# Nanobody mutants against an archaeal ArnR1-like protein

The target was an ArnR1-like winged helix-turn-helix domain-containing protein from Archaea.

Target sequence (possibly a single domain): MNNRRTQYEIYWEILTYCNTPRSITQIIQRCNLNSKIGQEHVDFLVLKGYLEKTLEKERFLFTTTSAAKGYVEIFMKLYLELFQNSPEFKL

Starting nanobody (numbered sequentially along the chain): EVQLVESGGGLVQPGGSLRLSCAASGFILDFTLMSWVRQAPGKGLEWIGRIFNPEIASYNPSLKSLVTISRDNSKNTLYLQMNSLRAEDTATYYCARLLFFGFGGGTIGADYWGQGTTVTVSS

Folding the sequences together gives this model.
């Protein structure tokens, strides 16, 4: 019940995590995703142009593009509006 | 590889000003929530502020009038401007990259820290 994310929150998490080039395995583990669902989300974000897929040493890495800027900013603003004054948010 | 390198620390007189830099490499600042934190000798960590962009920034209320965080995306560098410095501002200053895992308020943590730059405020 709690911790259920919408797909839009998941996209936001992936896009912020991929500010560093990431493999699908890293994305799935960090974002706590099923591998099939994770691949679907990453594929959609690549198709949308929000992730750039590159090949390095026989594996694909994904990096967030400038096209995602508006999406990430909207969600960051919403997130901080809700949580930036929380006691546990001390960084 | 991700690196954060702080610089610009040193000795400054009370009432003075100082700008610290945090040079980032291996990731894109433009999509990253960044934080400045300090640690006075013998004390715990004290949060200074965090920034995503100029419109999405927040500060420790006790320091808000004294500090400004900014960044230069072309240099991939984060800045901390400090004014009206006091002896109690003597500390090691760190920048940190924040990551988060959802809309739970306790999911944000720092995954990379710089080595710190030391500021000494003394006559």
């Amino acid at each position: 019940m709690n911790n259920r994310r919408t797909q839009y929150e998941i996209y936001w998490e992936i896009l912020t995590y991929c500010n560093t080039p990431r493999s699908i395995t890293q994305i799935i583990q960090r974002c706590n995703l099923n591998s099939k669902i994770g691949q679907e989300h990453v594929d959609f974000l690549v198709l949308k142009g929000y992730l750039e897929k590159t090949l390095e040493k026989e594996r694909f890495l994904f990096t967030t593009t400038s096209a995602a800027k508006g999406y990430v900013e909207i969600f960051m603003k919403l997130y901080l509006e809700l949580f930036q004054n929380s006691p546990e948010f001390k960084l | 590889e991700v690196q954060l390198v702080e610089s610009g620390g040193g000795l400054v007189q009370p009432g003075g000003s100082l700008r610290l830099s945090c040079a980032a490499s291996g990731f894109i600042l433009d999509f990253t929530l960044m934080s400045w934190v300090r640690q006075a000798p013998g004390k715990g960590l004290e949060w200074i502020g965090r920034i995503f962009n100029p419109e999405i920034a927040s500060y420790n209320p006790s320091l808000k009038s004294l500090v400004t965080i900014s960044r230069d995306n072309s240099k991939n560098t984060l800045y901390l401007q400090m004014n009206s410095l006091r002896a109690e501002d003597t500390a090691t200053y760190y920048c940190a990259r924040l990551l988060f895992f959802g809309f739970g308020g306790g999911t944000i943590g720092a995954d990379y820290w710089g080595q710190g730059t030391t500021v000494t405020v003394s006559s």

All structures and binding effects described here were computed, and none was measured.

## 1. F101E, G106H and A110F

The thing to know about F101E, G106H and A110F was that together they weakened the predicted interaction. In CDR3, E101 added a salt bridge to the target's R30, and H106, like the glycine, found no lasting partner. F110 settled against the target's L91 while framework W113 lost that contact, a trade that may have offset the salt bridge. The starting design was kept.

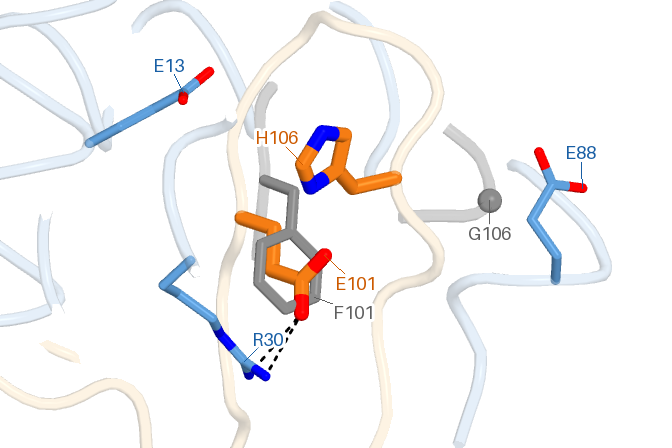
F101E and G106H near target E13, R30 and E88, with old side chains gray, new ones orange and target residues blue. The close-ups each come from a single predicted structure, whose polar contacts are dashed; only those that persist from model to model count as bonds in the text.

## 2. F31Y, R50I and L98S

After F31Y, R50I and L98S, the predicted affinity was lower, and the mutant was dropped. It could not be placed reliably on the target. Previously, F31 in CDR1 had lain against target T64, T65, S66 and K69, while R50 in CDR2 and L98 in CDR3 had both held the target's terminal L91. Loosening that hold was a plausible cause.

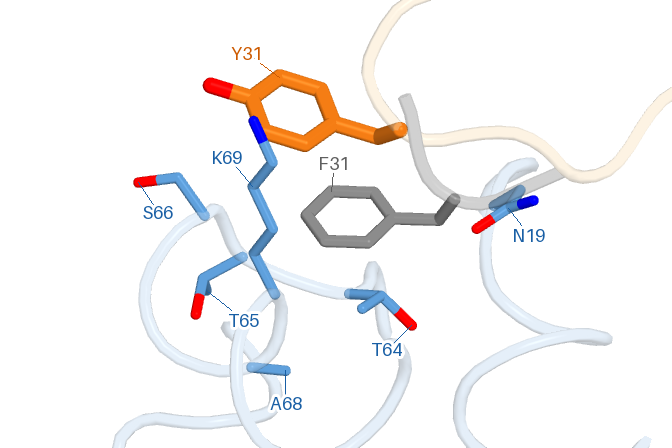
F31Y beside target N19, T64, T65, S66 and K69.

## 3. F101L and F103L

F101L and F103L, computed against the starting design, came out about flat for binding. Both CDR3 leucines reached less of the target than the rings had: L101 only grazed R30, and L103 kept E9, W12 and Y79 but gave up F75, L82 and F83. Neither ring seemed essential, but the replacements were not adopted.

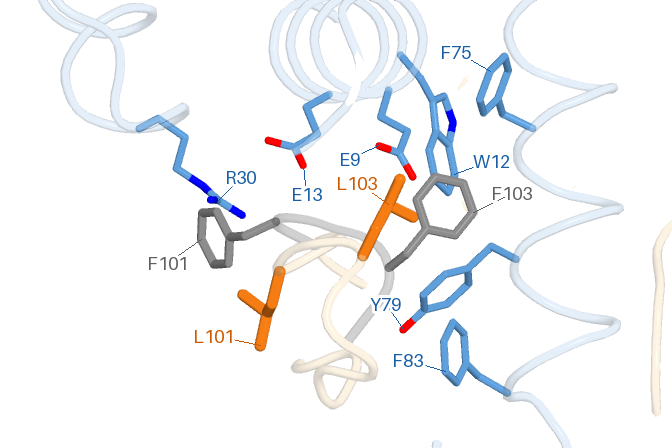
F103L and F101L among target E9, W12, R30, F75, Y79 and F83.

## 4. D30R and F103Y

Taken as a pair, D30R and F103Y appeared to disfavor predicted binding and were discarded. In CDR1, arginine removed the salt bridge to the target's K69 and brought a positive charge in its place. Y103 left the largely hydrophobic patch around target W12 and Y79 for target R5, perhaps because its hydroxyl was costly to bury.

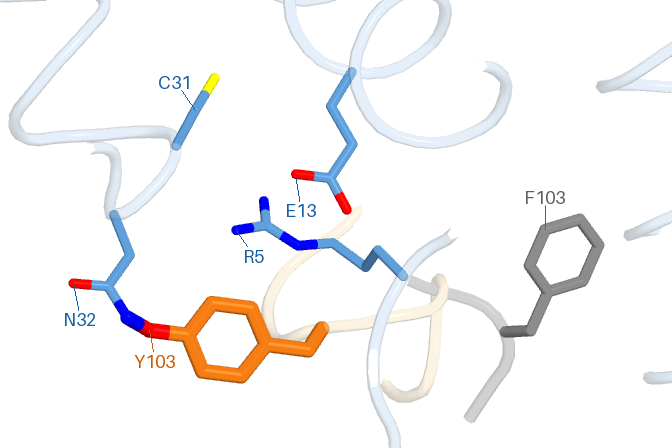
F103Y near target R5, E13, C31 and N32, with the old binder laid onto the new pose.

## 5. F31L and G102Y

F31L and G102Y yielded a binder predicted to grip the target about as firmly as the starting design, which was retained. L31 kept target T64 and K69 but not T65 or S66. In CDR3, Y102 gained contacts with target R5 and E13, while neighbouring F103 lost target E9 and W12. The gains and losses may have cancelled.

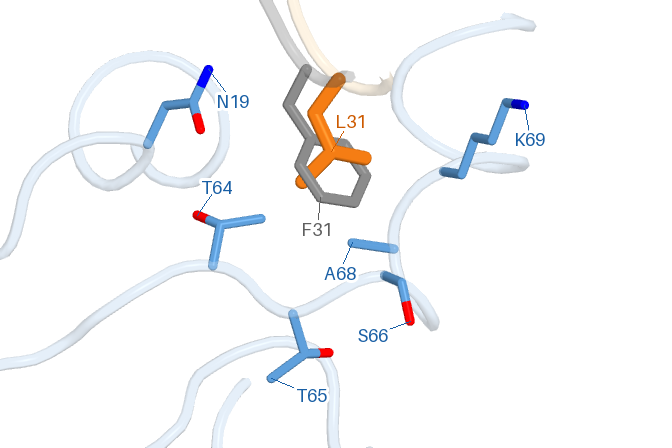
F31L with target N19, T64, T65, S66 and K69.

## 6. S58K and G105S

The main point about S58K and G105S was that they left the predicted interaction essentially alone. In CDR2, position 58 exchanged a hydrogen bond to target Q84 for one to N85, apparently an even swap. Position 105 in CDR3 had no persistent contact before or after. Neither replacement was kept.

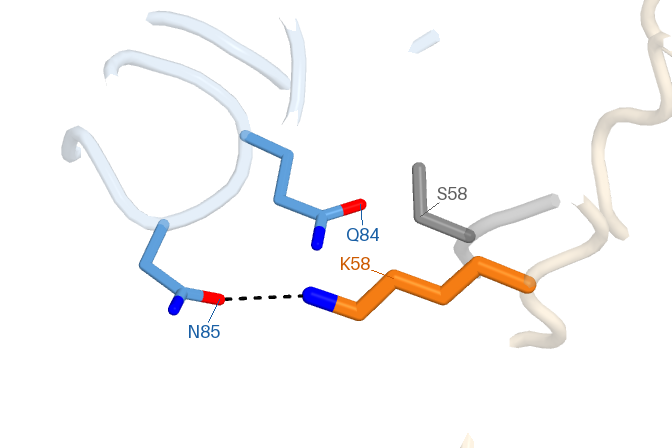
S58K beside target Q84 and N85.

## 7. R50I, L98F and G105Y

After R50I, L98F and G105Y, the computed affinity was lower, so the starting design stood. No dependable pose emerged. R50 had rested on target F89 and hydrogen-bonded to the backbone of L91, a bond that an isoleucine side chain cannot make. Both R50I mutants had now fared worse, although both also altered the binder's L98.

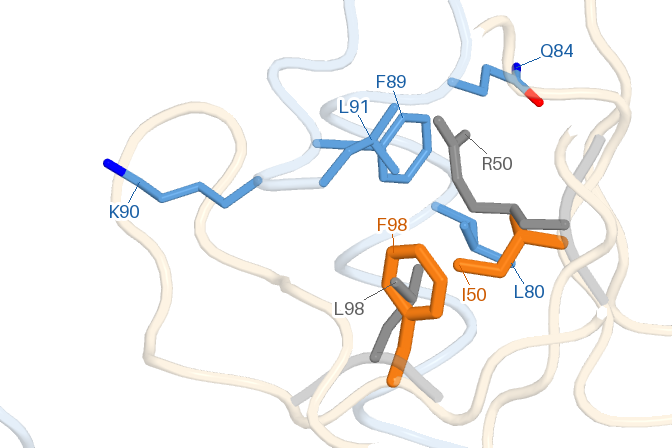
R50I and L98F near target L80, Q84, F89, K90 and L91.

## 8. F31L and T107Y

F31L and T107Y, computed against the starting design, came out positive for binding, and this mutant became the best design so far. L31 again kept target T64 and K69. In CDR3, Y107 brushed target Y79, as threonine had, and also E88, while the binder's D30 gained packing against target K69. These modest changes did not clearly explain the gain. F31L had brought no improvement alongside G102Y, so the accompanying replacement seemed to matter.

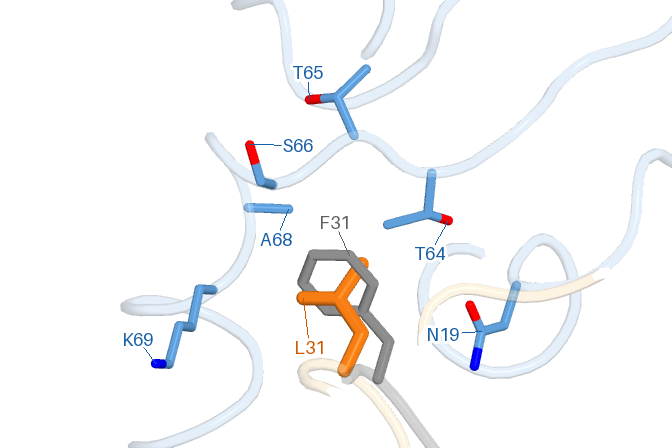
F31L shown with target N19, T64, S66, A68 and K69.

## 9. F100L and Y107P

Taken together, F100L and Y107P appeared binding-neutral in the prediction and were not carried forward. In CDR3, L100 preserved the ring's contacts with target W12, M76 and Y79 and added F89, but lost a backbone hydrogen bond to R30. P107 made no stable contact. Leucine seemed an adequate hydrophobic substitute at position 100.

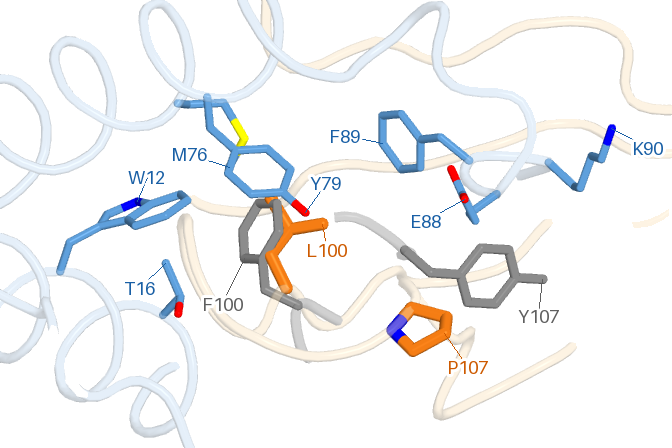
F100L and Y107P among target W12, M76, Y79, E88 and F89.

## 10. D30E, G105L and A110G

D30E, G105L and A110G yielded a binder expected to hold the target less firmly than the best design so far, and it was set aside. E30 preserved the salt bridge to target K69, L105 skimmed target F83, and G110 lost a faint contact with target L91. The contacts offered little explanation, though moving a glycine within CDR3 may have changed the loop's preferred shape.

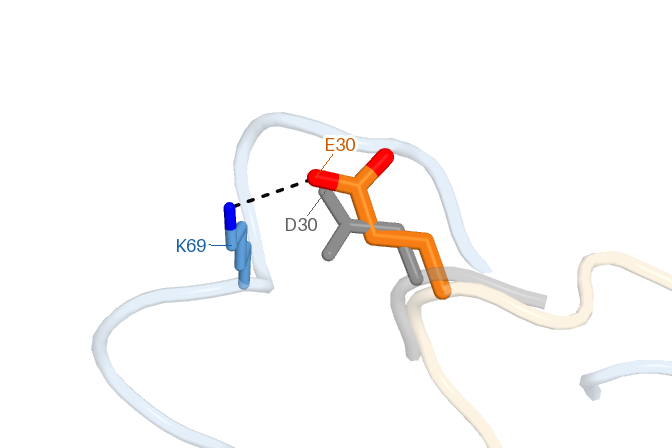
D30E beside target K69.

## 11. G26P, L31N and L99F

The thing to note about G26P, L31N and L99F was that they weakened the modelled interaction. In CDR1, P26 lost glancing contacts with target N19 and T20, and N31 traded packing against target T64 and K69 for hydrogen bonds to N19 and T65. In CDR3, F99 scarcely reached target R30, where leucine had packed. The new bonds perhaps failed to repay the lost packing, and the mutant was dropped.

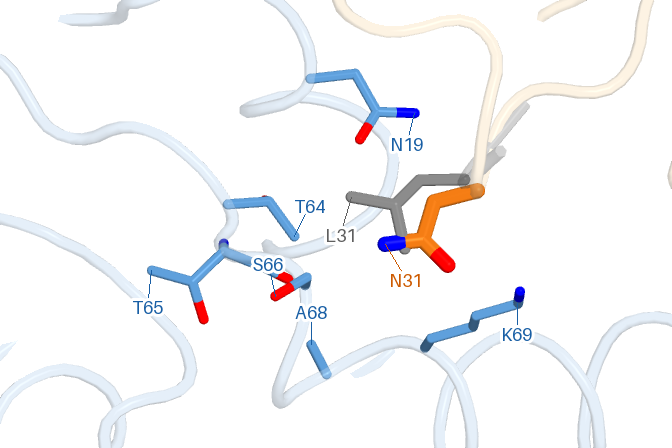
L31N near target N19, T64, T65 and K69.

## 12. L33N, R97L and F100I

After L33N, R97L and F100I, the predicted affinity was far lower, and none was kept. The binding pose was uncertain. L33 in CDR1 had covered target M76 and L80, R97 in CDR3 had hydrogen-bonded to target T20, and F100 had sat against target W12, M76 and Y79. Polar asparagine probably suited that hydrophobic surface poorly, but any of the replacements could have contributed.

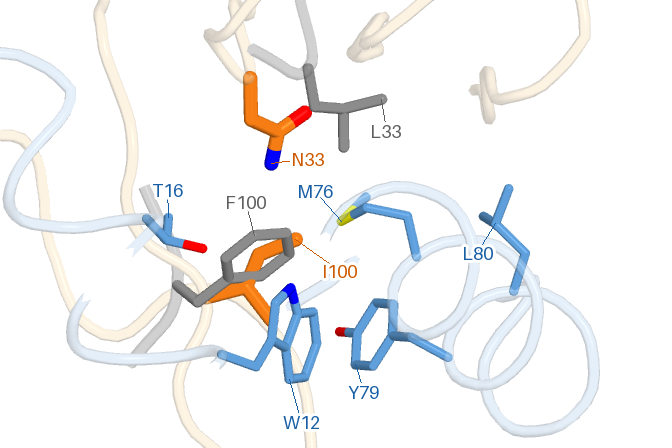
F100I and L33N with target W12, T16, M76, Y79 and L80.

## 13. F103W and Y107S

Computed against the best design so far, F103W and Y107S were roughly flat for binding and were not adopted. F103 in that design only grazed target E9 and E13, whereas W103 spread across E9, W12, F75, L78, Y79, L82 and F83. S107 lost the light touch on target E88. Either the broader packing added little, or losing the tyrosine offset it.

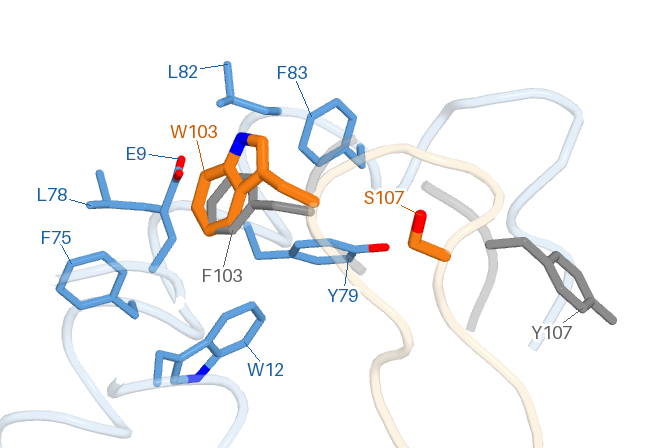
F103W and Y107S among target W12, F75, L78, Y79, L82 and F83.

## 14. I28L, D30E and I56L

Taken as a set, I28L, D30E and I56L appeared to favor predicted binding, and all were carried forward. In CDR1, L28 kept the backbone hydrogen bond to target N19 and E30 the salt bridge to target K69. In CDR2, L56 stayed against target K77. Elsewhere, L31 gained target N19, and F103 gained target E9 and L82. The benefit may have come from a subtly better fit, with no single replacement clearly responsible.

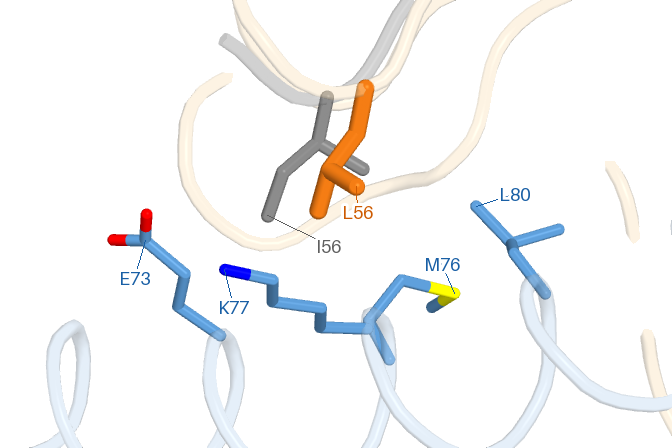
I56L beside target E73, M76, K77 and L80.

## 15. L33I and F52D

L33I and F52D yielded a binder predicted to grip far less firmly than the best design so far, and it was discarded. No trustworthy pose was found. F52 in CDR2 had covered target V72, E73 and M76, sharing M76 with the binder's L33. Aspartate would remove that cover and put a negative charge near the target's E73, while branching at position 33 may also have fitted poorly.

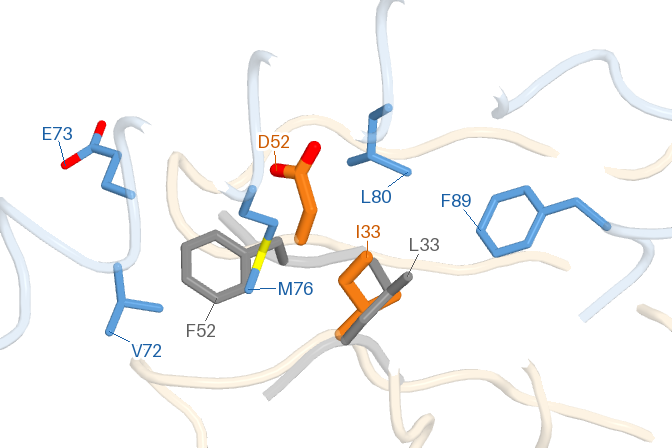
F52D and L33I near target V72, E73, M76 and L80.

## 16. E30Q, F52L and G109W

The thing to know about E30Q, F52L and G109W was that they greatly weakened the predicted interaction. Q30 still touched target K69 but could not form the salt bridge, and L52 kept target E73 and M76 while losing V72. In CDR3, bulky W109 made only marginal contact with target R30 and L91. The lost charge pair and aromatic ring were both plausible causes, and the mutant was dropped.

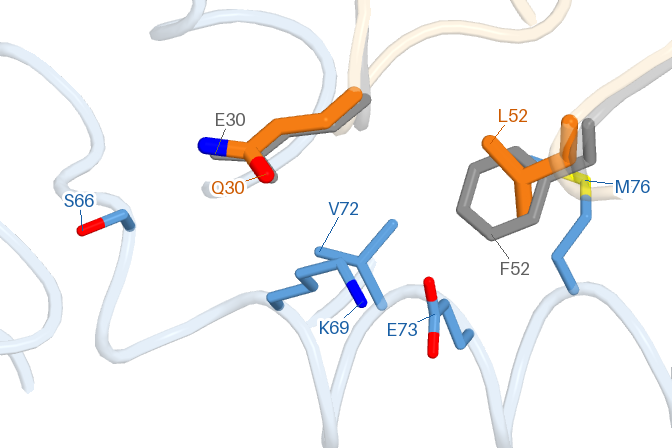
F52L and E30Q with target S66, K69, V72, E73 and M76.

## 17. L31T, L33V and L56I

After L31T, L33V and L56I, the expected affinity was far lower, so the leucines stayed. The mutant had no reliable pose. L31 had met target N19, T64, K69 and V72, L33 had met target M76 and L80, and L56 had met target K77. All the new side chains branch next to the backbone, and threonine and valine are also shorter, so they may have failed to reach these surfaces.

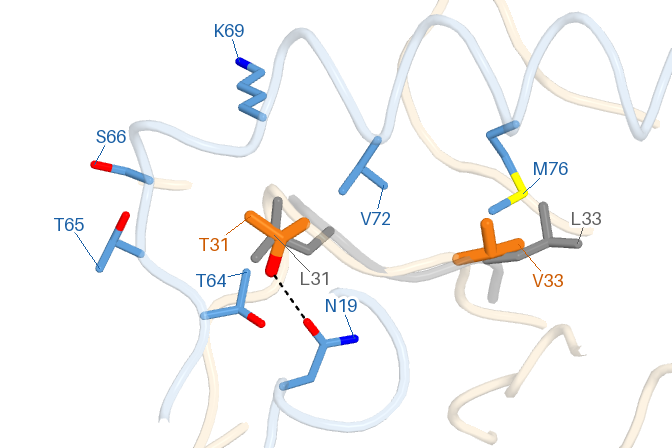
L31T and L33V among target N19, T64, K69, V72 and M76.

## 18. T32A and L99D

T32A and L99D, computed against the best design so far, were positive for binding and were carried forward. L99 had by then only skimmed target R30, whereas D99 formed a salt bridge with it. In CDR1, A32 gave up a hydrogen bond to target N19, while the binder's S58 regained one to target Q84. The new charge pair was a likely source of the gain, although it was not tested alone.

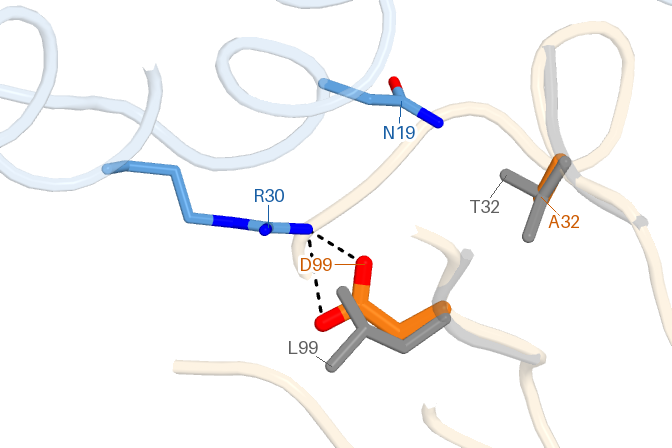
L99D and T32A beside target N19 and R30.

## 19. F27Q and Y107V

Taken as a pair, F27Q and Y107V appeared to disfavor binding in the prediction and were not kept. In CDR1, Q27 lay against target N19 as phenylalanine had, while position 107 shifted from target E88 to F89. Losing aromatic surface may have mattered, but proline and serine at 107 had been tolerated in other mutants, so the cause remained unclear.

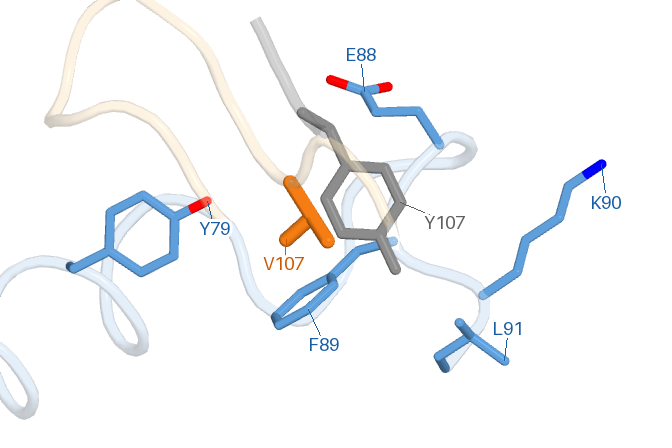
Y107V near target Y79, E88, F89, K90 and L91.

## The final design and what the predictions favored

The best design overall was mutant 18, carrying I28L, D30E, F31L, T32A, I56L, L99D and T107Y. Its predicted binding was far better than that of the starting nanobody, and its interface was modelled with confidence.

Final sequence: EVQLVESGGGLVQPGGSLRLSCAASGFLLELALMSWVRQAPGKGLEWIGRIFNPELASYNPSLKSLVTISRDNSKNTLYLQMNSLRAEDTATYYCARLDFFGFGGGYIGADYWGQGTTVTVSS

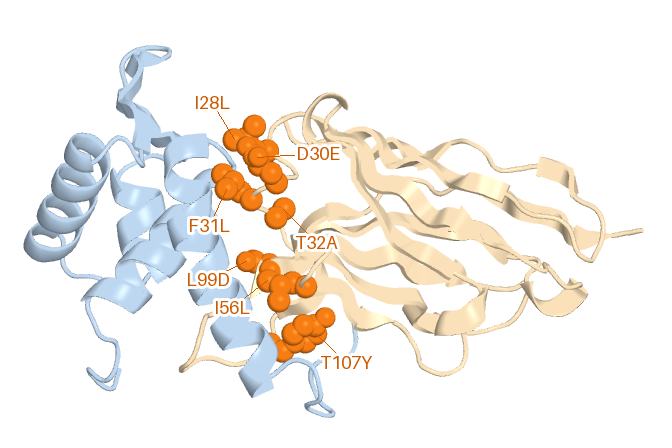
The whole final complex, with the target pale blue, the binder pale orange and side chains that differ from the start as orange spheres.

Because replacements always came in groups, the preferences at single positions remained inferences. The predictions favored hydrophobic cover for the target helix bearing V72, M76, Y79 and L80. The binder supplied it with leucine at 33, phenylalanine at 52 and phenylalanine or leucine at 100, flanked by leucines at 31 and 56. Binder position 103 accepted phenylalanine, leucine or tryptophan against the target's W12 patch.

Around that core, the predictions favored acidic binder residues facing the target's positive charges: glutamate or aspartate at 30 for K69, and aspartate at 99 for R30. They also favored keeping the binder's R50 and L98 against the target's C-terminal tail.

The changes to avoid were those found in mutants with weaker predicted binding: polar or beta-branched residues at binder positions 31 and 33, loss of the ring at 52, loss of the negative charge at 30, isoleucine at 50 and tyrosine at 103.